The chemical problem at this site was how to grip a helical surface crowded with lysines and arginines, yet interrupted by acidic side chains and hydrophobic patches. The target was a bacterial coiled coil domain-containing protein, and the binder an antibody Fv.

Target: MDKKEYEQKMEKRLHDMDVEIGRMNAKADAAGADVRAGYQKEIRYLRERRQALKAKLNELRSSGTDAWQDIKLGTEQAWNDLSRAVKSAWSKFR

Starting design: VH: DVQLQESGPGLVKPSQSLSLTCTVTGYSITSVQFLNWIRQFPGNKLEWMGYINYDGITEYNPSLKSRISITRDTSKNQFFLQLNSVTTEDTATYYCAILLRDLIYWGQGTLVTVSA VL: DIVLTQSPTIMSVSPGEKVTLTCSASSSVIDIYMYWYQQKPGSSPKVWIYSADNLASGVPARFSGSGSGTSYSLTISSMEAEDAASYFCLQNWDPSYTFGGGTKLELK

This is the structural model for those sequences.
Amino acid sequence: MDKKEYEQKMEKRLHDMDVEIGRMNAKADAAGADVRAGYQKEIRYLRERRQALKAKLNELRSSGTDAWQDIKLGTEQAWNDLSRAVKSAWSKFR
Amino acid sequence: DVQLQESGPGLVKPSQSLSLTCTVTGYSITSVQFLNWIRQFPGNKLEWMGYINYDGITEYNPSLKSRISITRDTSKNQFFLQLNSVTTEDTATYYCAILLRDLIYWGQGTLVTVSA
Amino acid sequence: DIVLTQSPTIMSVSPGEKVTLTCSASSSVIDIYMYWYQQKPGSSPKVWIYSADNLASGVPARFSGSGSGTSYSLTISSMEAEDAASYFCLQNWDPSYTFGGGTKLELK
């Protein structure tokens, strides 16, 4: 997979996670006051992980085509952190 | 080491109810995100039947919704399947499965034959 | 409901050949919810690939997963005898979990 293909894949993933966080936020807004604060804490954590991924993707985009493989590892780690956090959060929102 | 084991009758008569137990060892079901029942028909087609989550909320396959019930007993670390009004088309290998984070762990499966 | 379609139903492959198994979804699925399972006769299904492109523990490096949206693939770079099995895709993004019909991979 070349750098451009990898960037496009990660941009789609970032967008998909924004959609998922949006669904959780809608559920939190509809929740009773007794659980809403917990839901909002989870959403803040997800947004932090999402921003970490975006930062890695920006670093990847600014790298040369020869150097991007080293940045790819950190990008994969940020993605795995975000995807695990999203899956874990759903047990609390479903 | 998480292990799942299905148990129950291997033969059920048409129009009766099928009842199965999943016994989980090595992990508390109160900490498992999803507790699933899945069946595999002759010819290998897999069908998700439903789950009960750690909050006790259930979700069922719409094709089974009128005749399925999934329950649990957290004190015994077990969860259960009941399928009512069975026909020969319900003959299958039944699996319990648990979803832990990214992975689904399957039991060994138990064959249930529906026959007069 | 999201319908997962796997084709072909049976595939016969010689040792050392590259294998590509496909899974098509009737509507878009976020890739973190896509899984592949391997099943051999007499055994329960085992998770093989999770979240579209992650190998489960103990899965040989000759396996890989890819895809997004409505199109997902499992690839074996070089067929080995032990890879002969049925392979199923599964999604758990829709409230109803669904499975593909499976592809039986046979050694020629």

All structures and binding effects here were predicted, and none was measured. Numbering runs sequentially along each chain. Binder residues are marked VH or VL, and unmarked residues belong to the target. Each round was built on the incumbent, the best design so far.

## Round 1: VH 102, VL 31 and 35

VH D102E, VL D31R and VL Y35F altered, respectively, salt bridges to Arg84 and Lys87, a salt bridge to Arg13, and a hydrogen bond to Lys87. The binder ended up with far worse predicted binding and no reliable pose. An arginine facing Arg13 and the missing tyrosine hydroxyl were both plausible causes.

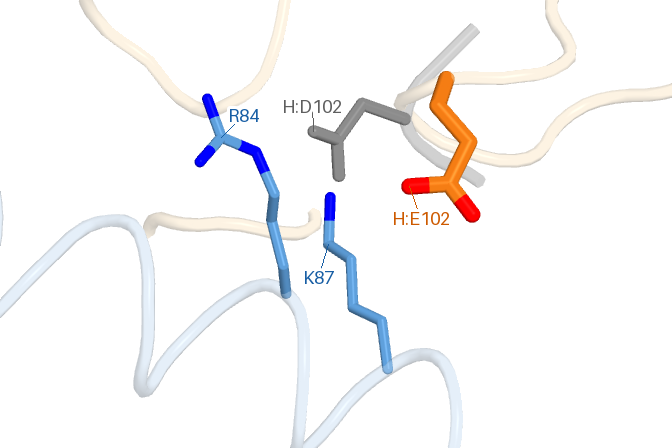
VH D102E near Arg84 and Lys87, overlaid on the earlier pose, with the old side chain gray, the new one orange and target residues blue. In every panel, a dashed line is a polar contact in that particular model; the description keeps to bonds found in a majority of the models.

## Round 2: VH 101, VL 53 and 93

VH R101Q changed a residue without steady contacts, VL D53Y one that paired with Lys9 and Arg13, and VL W93F one that hydrogen-bonded to Glu20. With these introduced, predicted affinity fell sharply. The complex was too uncertain to interpret, though tyrosine lacks the charge for those pairings and phenylalanine lacks tryptophan's donor.

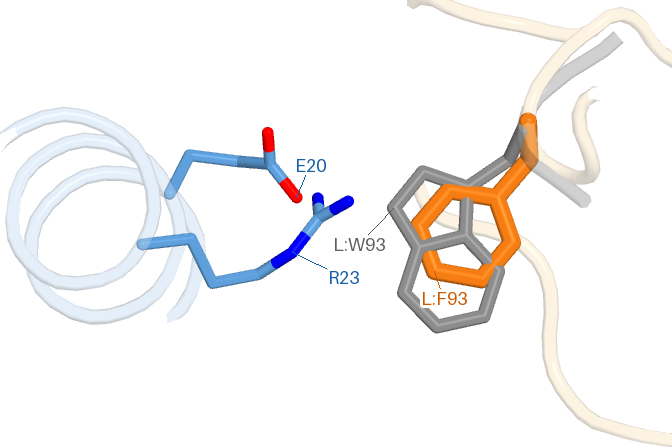
VL W93F with Glu20 and Arg23.

## Round 3: VH 33 and 101, VL 30

VH Q33L replaced a glutamine that touched Ser91 and hydrogen-bonded to the Lys87 backbone. It came with VH R101L, at a position without steady contacts, and VL I30V, where isoleucine lay against Asp16 and Glu20. Relative to the incumbent, this made a much poorer predicted binder. No dependable pose emerged to explain why.

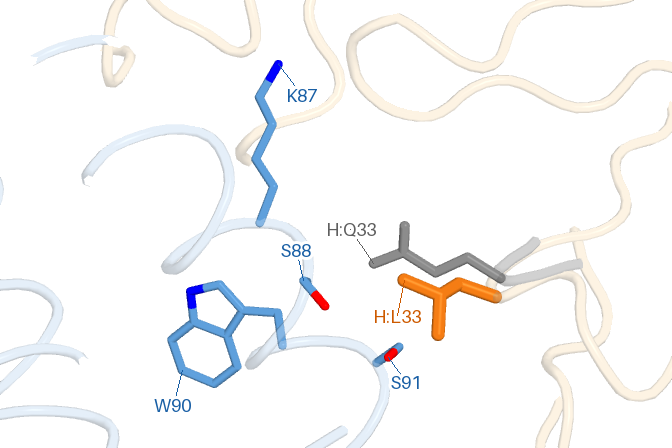
VH Q33L overlaid on the earlier pose, near Lys87, Trp90 and Ser91.

## Round 4: VH 54 and 59, VL 31 and 93

VH Y54K, VL D31E and VL W93Y changed residues bonded to Ser91, Arg13 and Glu20, respectively, while VH E59A changed one with no lasting contact. Under these substitutions, modelled binding was far worse, and the Fv could not be placed with confidence. Keeping the charge at VL 31 did not save this combination.

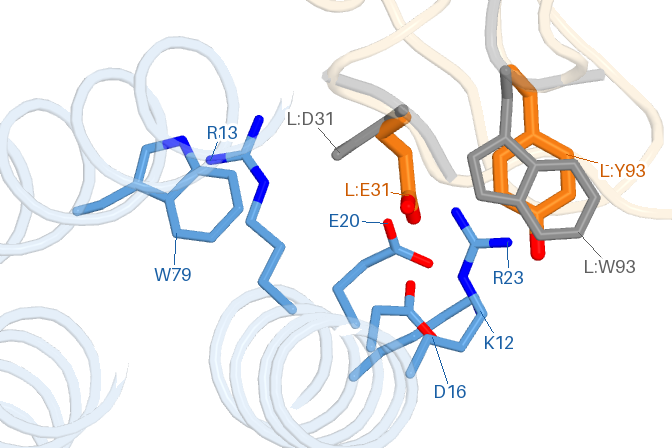
VL W93Y and D31E overlaid on the earlier pose, near Arg13, Glu20 and Arg23.

## Round 5: VH 34, VL 32, 33 and 35

VL I32L changed a residue nestled against Met17, Trp79, Ser83, Val86 and Lys87. VL Y33H and Y35K replaced tyrosines hydrogen-bonded to Glu20 and Trp90, and to Lys87, respectively. VH F34H changed a ring resting on Arg94. The predicted advantage went heavily to the incumbent. The variant had no trustworthy pose, perhaps because so much of CDR-L1 changed together.

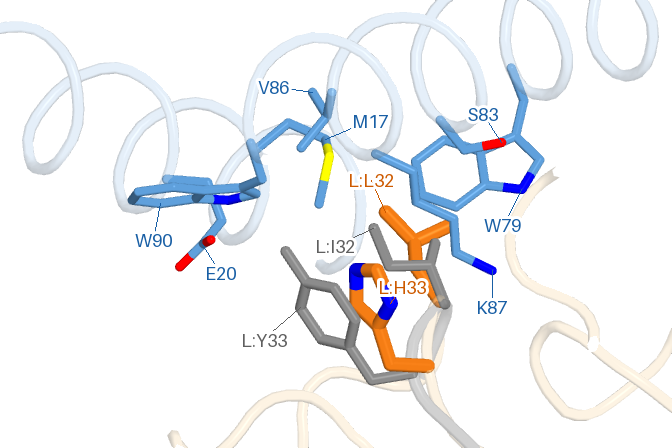
VL I32L and Y33H overlaid on the earlier pose, near Glu20, Trp79, Val86 and Trp90.

## Round 6: VH 33, VL 53 and 92

VH Q33E changed the glutamine at Lys87 and Ser91, VL D53E lengthened the partner of Lys9 and Arg13, and VL N92D changed a residue grazing Arg94. The binder ended up binding better in the prediction and became the incumbent.

VL Glu53 kept the salt bridges despite approaching Glu76, while the other new acids made no steady contact. VH Phe34 gained packing on Ser91, and VL Tyr33 on Trp90. Extra negative charge may have suited this basic surface.

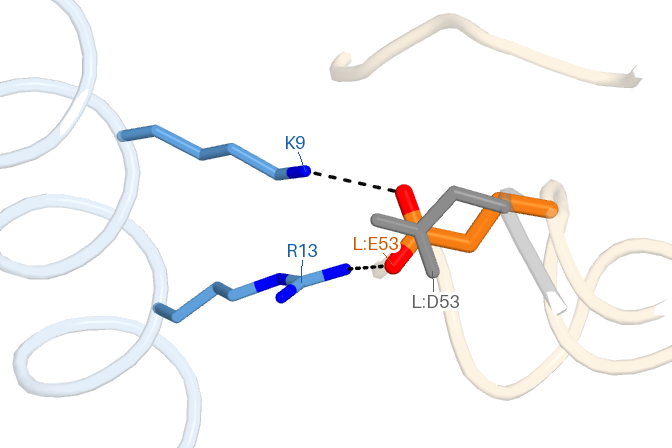
VL D53E with Lys9 and Arg13.

## Round 7: VH 55 and 59, VL 53

VH D55N and E59Y removed acids that had no steady contacts, and VL E53D shortened the partner of Lys9 and Arg13. With these introduced, computed affinity fell. Yet VL Asp53 kept the salt bridges, and VH Tyr59 packed on Arg94 and hydrogen-bonded to its backbone. The contacts did not explain the decline, though lost negative charge might.

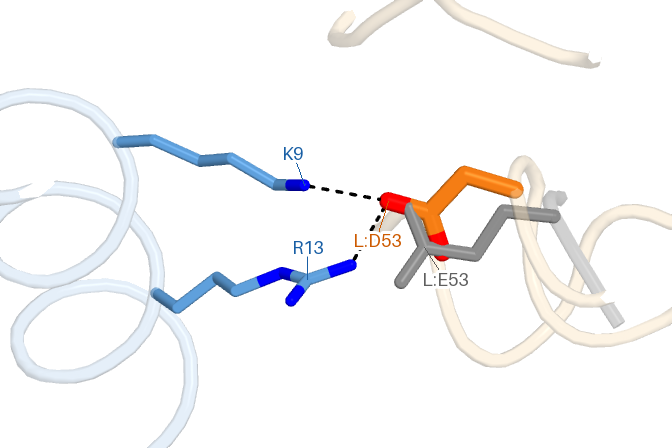
VL E53D with Lys9 and Arg13.

## Round 8: VL 31, 51 and 53

VL D31Y and E53W put aromatics in place of the acids serving Arg13 and Lys9, and VL S51E replaced a serine hydrogen-bonded to Lys87. The trio made a far poorer predicted binder, with no credible docking. Stripping this basic patch of its counter-charges was a likely contributor.

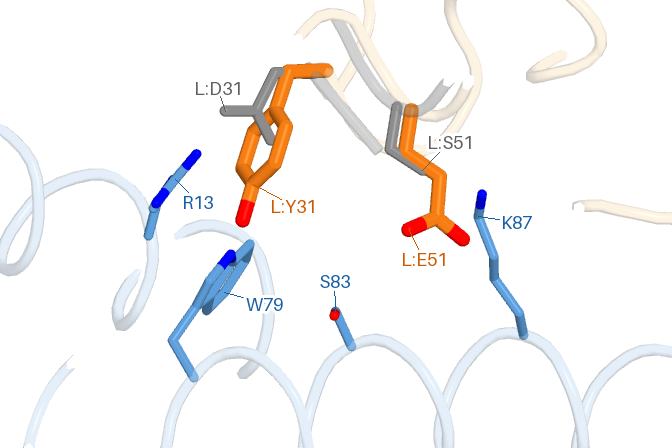
VL D31Y and S51E overlaid on the earlier pose, near Arg13, Trp79 and Lys87.

## Round 9: VH 53 and 102, VL 32 and 33

VH N53R changed a residue without steady contacts, and VH D102V the salt-bridge partner of Lys87. VL I32P and Y33R replaced the residues against Trp79 and Val86, and Glu20 and Trp90, respectively. Under this set, expected binding was much worse and the pose unresolved. Added positive charge or a proline-distorted loop could have been responsible.

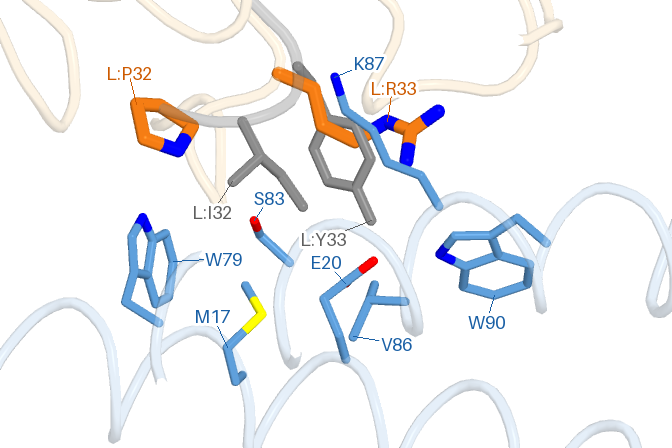
VL Y33R and I32P overlaid on the earlier pose, near Glu20, Trp79, Lys87 and Trp90.

## Round 10: VH 54, VL 93 and 94

VH Y54K replaced a tyrosine that now only brushed Ser91, VL W93G a tryptophan now resting on Arg23, and VL D94E an acid without steady contacts. The predicted advantage went to the variant, which became the incumbent.

VL Gly93 hydrogen-bonded to Arg94 through its backbone, VL Glu94 grazed Arg23 and Arg94, and VH Lys54 still only brushed Ser91. Removing the bulky ring may have let CDR-L3 approach the target's tail.

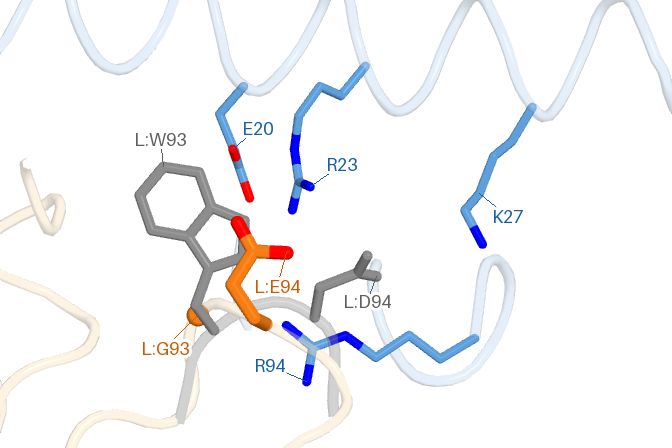
VL W93G and D94E with Glu20, Arg23, Lys27 and Arg94.

## Round 11: VH 100, VL 33 and 95

VL Y33F removed the hydroxyl from a tyrosine that packed on and hydrogen-bonded to Glu20 and Trp90. VH L100G and VL P95L changed residues with no lasting contacts. Predicted binding ended up far worse.

VL Phe33 packed on Lys87 instead, and VL Leu95 met Arg94. The VH Asp102 salt bridge to Lys87 vanished, as did VH packing on Ser91 and Arg94, suggesting a wider shift.

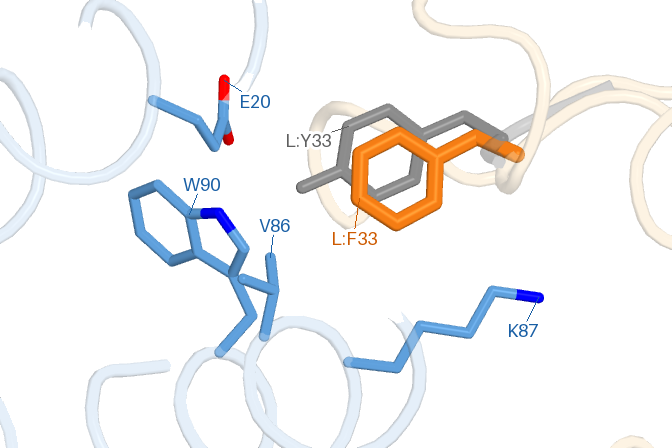
VL Y33F with Glu20, Val86, Lys87 and Trp90.

## Round 12: VH 101, VL 33 and 93

VL Y33F, at Glu20 and Trp90, came with VH R101D, at a position without steady contacts, and VL G93S, where the backbone bonded to Arg94. With these introduced, modelled affinity fell steeply. VL Phe33 touched Trp90 but lost Glu20, and VL Ser93 only skimmed Trp90 and Arg94. The missing hydroxyl was a recurring suspect.

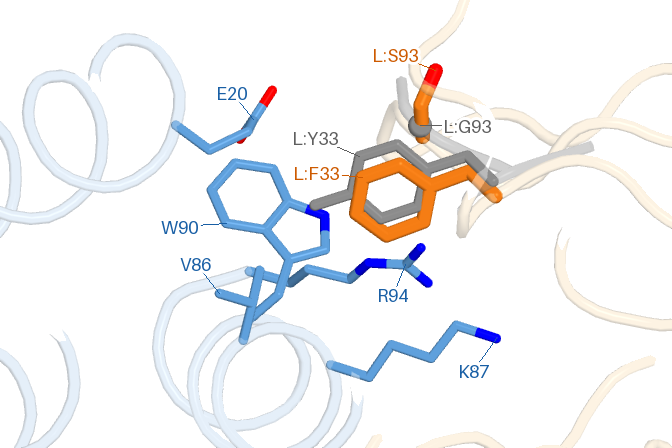
VL Y33F and G93S with Glu20, Trp90 and Arg94.

## Round 13: VL 30, 33 and 35

VL I30V trimmed a residue covering Asp16, Met17 and Glu20. VL Y33K and Y35H replaced the tyrosines bonded to Glu20 and Trp90, and to Lys87. This made a much poorer predicted binder.

VL Lys33 formed a salt bridge with Glu20 and touched Trp90, but sat near the like-charged Arg23. VL Val30 reached only Asp16, and VL His35 held no steady contact. The new ion pair apparently could not offset these costs.

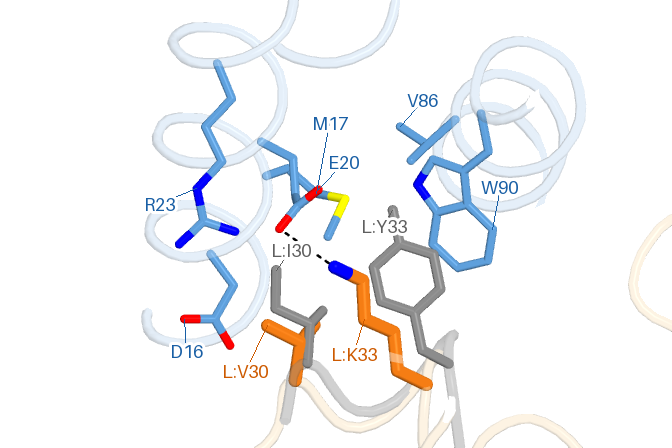
VL Y33K and I30V with Asp16, Met17, Glu20, Arg23 and Trp90.

## Round 14: VH 54, VL 31, 33 and 53

VH K54Y restored tyrosine where lysine grazed Ser91. VL D31E and E53D swapped the lengths of the acids at Arg13 and Lys9, and VL Y33F changed the partner of Glu20 and Trp90. Under these conservative-looking changes, computed binding was far worse, with no convincing pose. Hydrogen-bond geometry may have mattered as much as charge.

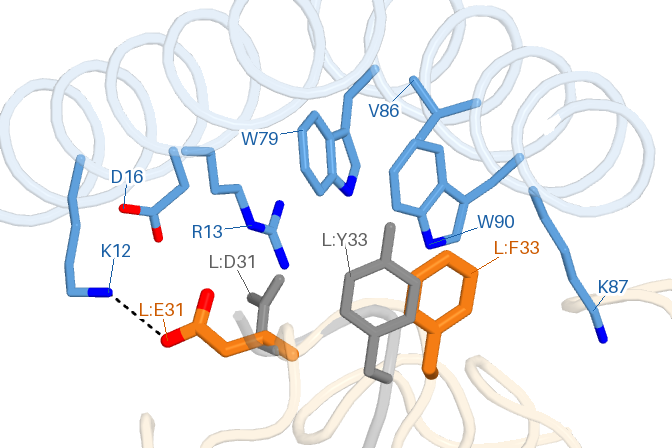
VL Y33F and D31E with Arg13, Asp16, Lys87 and Trp90.

## Round 15: VH 54, VL 31 and 33

VH K54R changed the lysine skimming Ser91, VL D31S the acid paired with Arg13, and VL Y33F the tyrosine at Glu20 and Trp90. The prediction strongly favored the incumbent, and the variant's placement was uncertain. Losing the carboxylate and the tyrosine hydroxyl together probably weakened CDR-L1's hold.

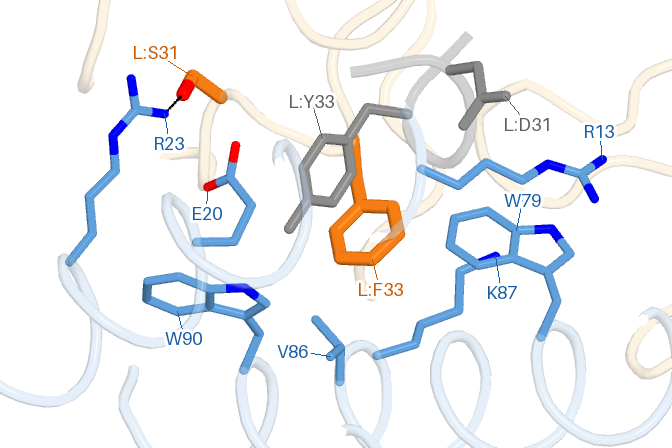
VL Y33F and D31S with Arg13, Glu20 and Trp90.

## Round 16: VH 34 and 101, VL 30 and 93

VH F34H changed the ring on Arg94, and VL I30F the residue over Asp16, Met17 and Glu20. VH R101D changed a residue without steady contacts, and VL G93S the glycine bonded to Arg94. The binder ended up with better predicted binding and became the incumbent.

VL Phe30 extended its packing to Trp79. VH His34 kept Arg94, packed on Ser91 and hydrogen-bonded to its backbone. The VL Ser93 backbone bonded to Arg23 and Trp90, while VH Asp101 stayed unengaged. These gains apparently outweighed VL Ile32 losing Met17 and VL Tyr33 losing its hydrogen bond to Trp90. Round 12 shared VH R101D and VL G93S, which cast further suspicion on VL Y33F there.

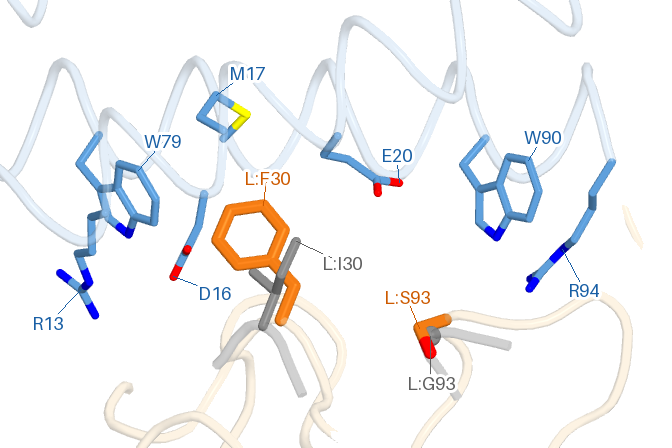
VL I30F and G93S with Asp16, Met17, Glu20, Trp79, Trp90 and Arg94.

## What the predictions favored

The best design came from round 16, with a confidently modelled interface and far better predicted binding than the start. It carried VH Q33E, F34H, Y54K and R101D, and VL I30F, D53E, N92D, W93S and D94E.

Final design: VH: DVQLQESGPGLVKPSQSLSLTCTVTGYSITSVEHLNWIRQFPGNKLEWMGYINKDGITEYNPSLKSRISITRDTSKNQFFLQLNSVTTEDTATYYCAILLDDLIYWGQGTLVTVSA VL: DIVLTQSPTIMSVSPGEKVTLTCSASSSVFDIYMYWYQQKPGSSPKVWIYSAENLASGVPARFSGSGSGTSYSLTISSMEAEDAASYFCLQDSEPSYTFGGGTKLELK

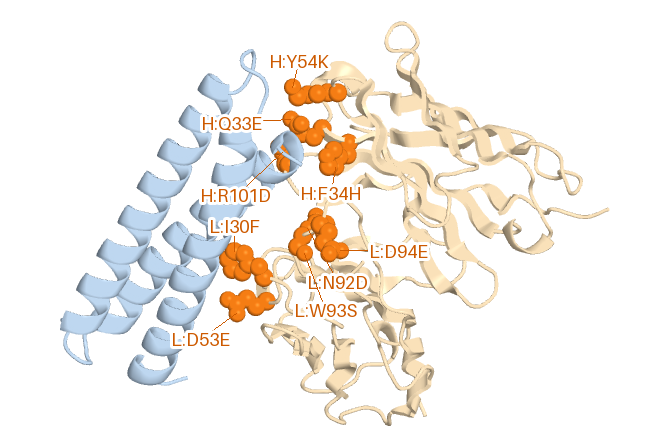
The final complex, with the target pale blue, the binder pale orange and side chains that differ from the start as orange spheres.

No substitution was tested alone, so these preferences were inferred. The predictions favored a CDR-L1 core with a large hydrophobe at VL 30 over Met17 and Trp79, VL Ile32 against Trp79 and Val86, and VL Tyr33 hydrogen-bonding to Glu20 while packing on Trp90.

Around that core, they favored acids facing the basic residues: VL Asp31 at Arg13, an acid at VL 53 for Lys9 and Arg13, and VH Asp102 at Lys87, supported by hydrogen bonds from VL Tyr35 and Ser51. Near the target's tail, they favored VH His34 at Ser91 and a small residue at VL 93, with the CDR-L3 backbone and VL Tyr97 engaging Arg94.

The changes to avoid were replacements of VL Asp31, Tyr33 or Tyr35, even conservative ones, and removal of the acids paired with the target's lysines and arginines. Every variant containing such a change had far worse predicted binding.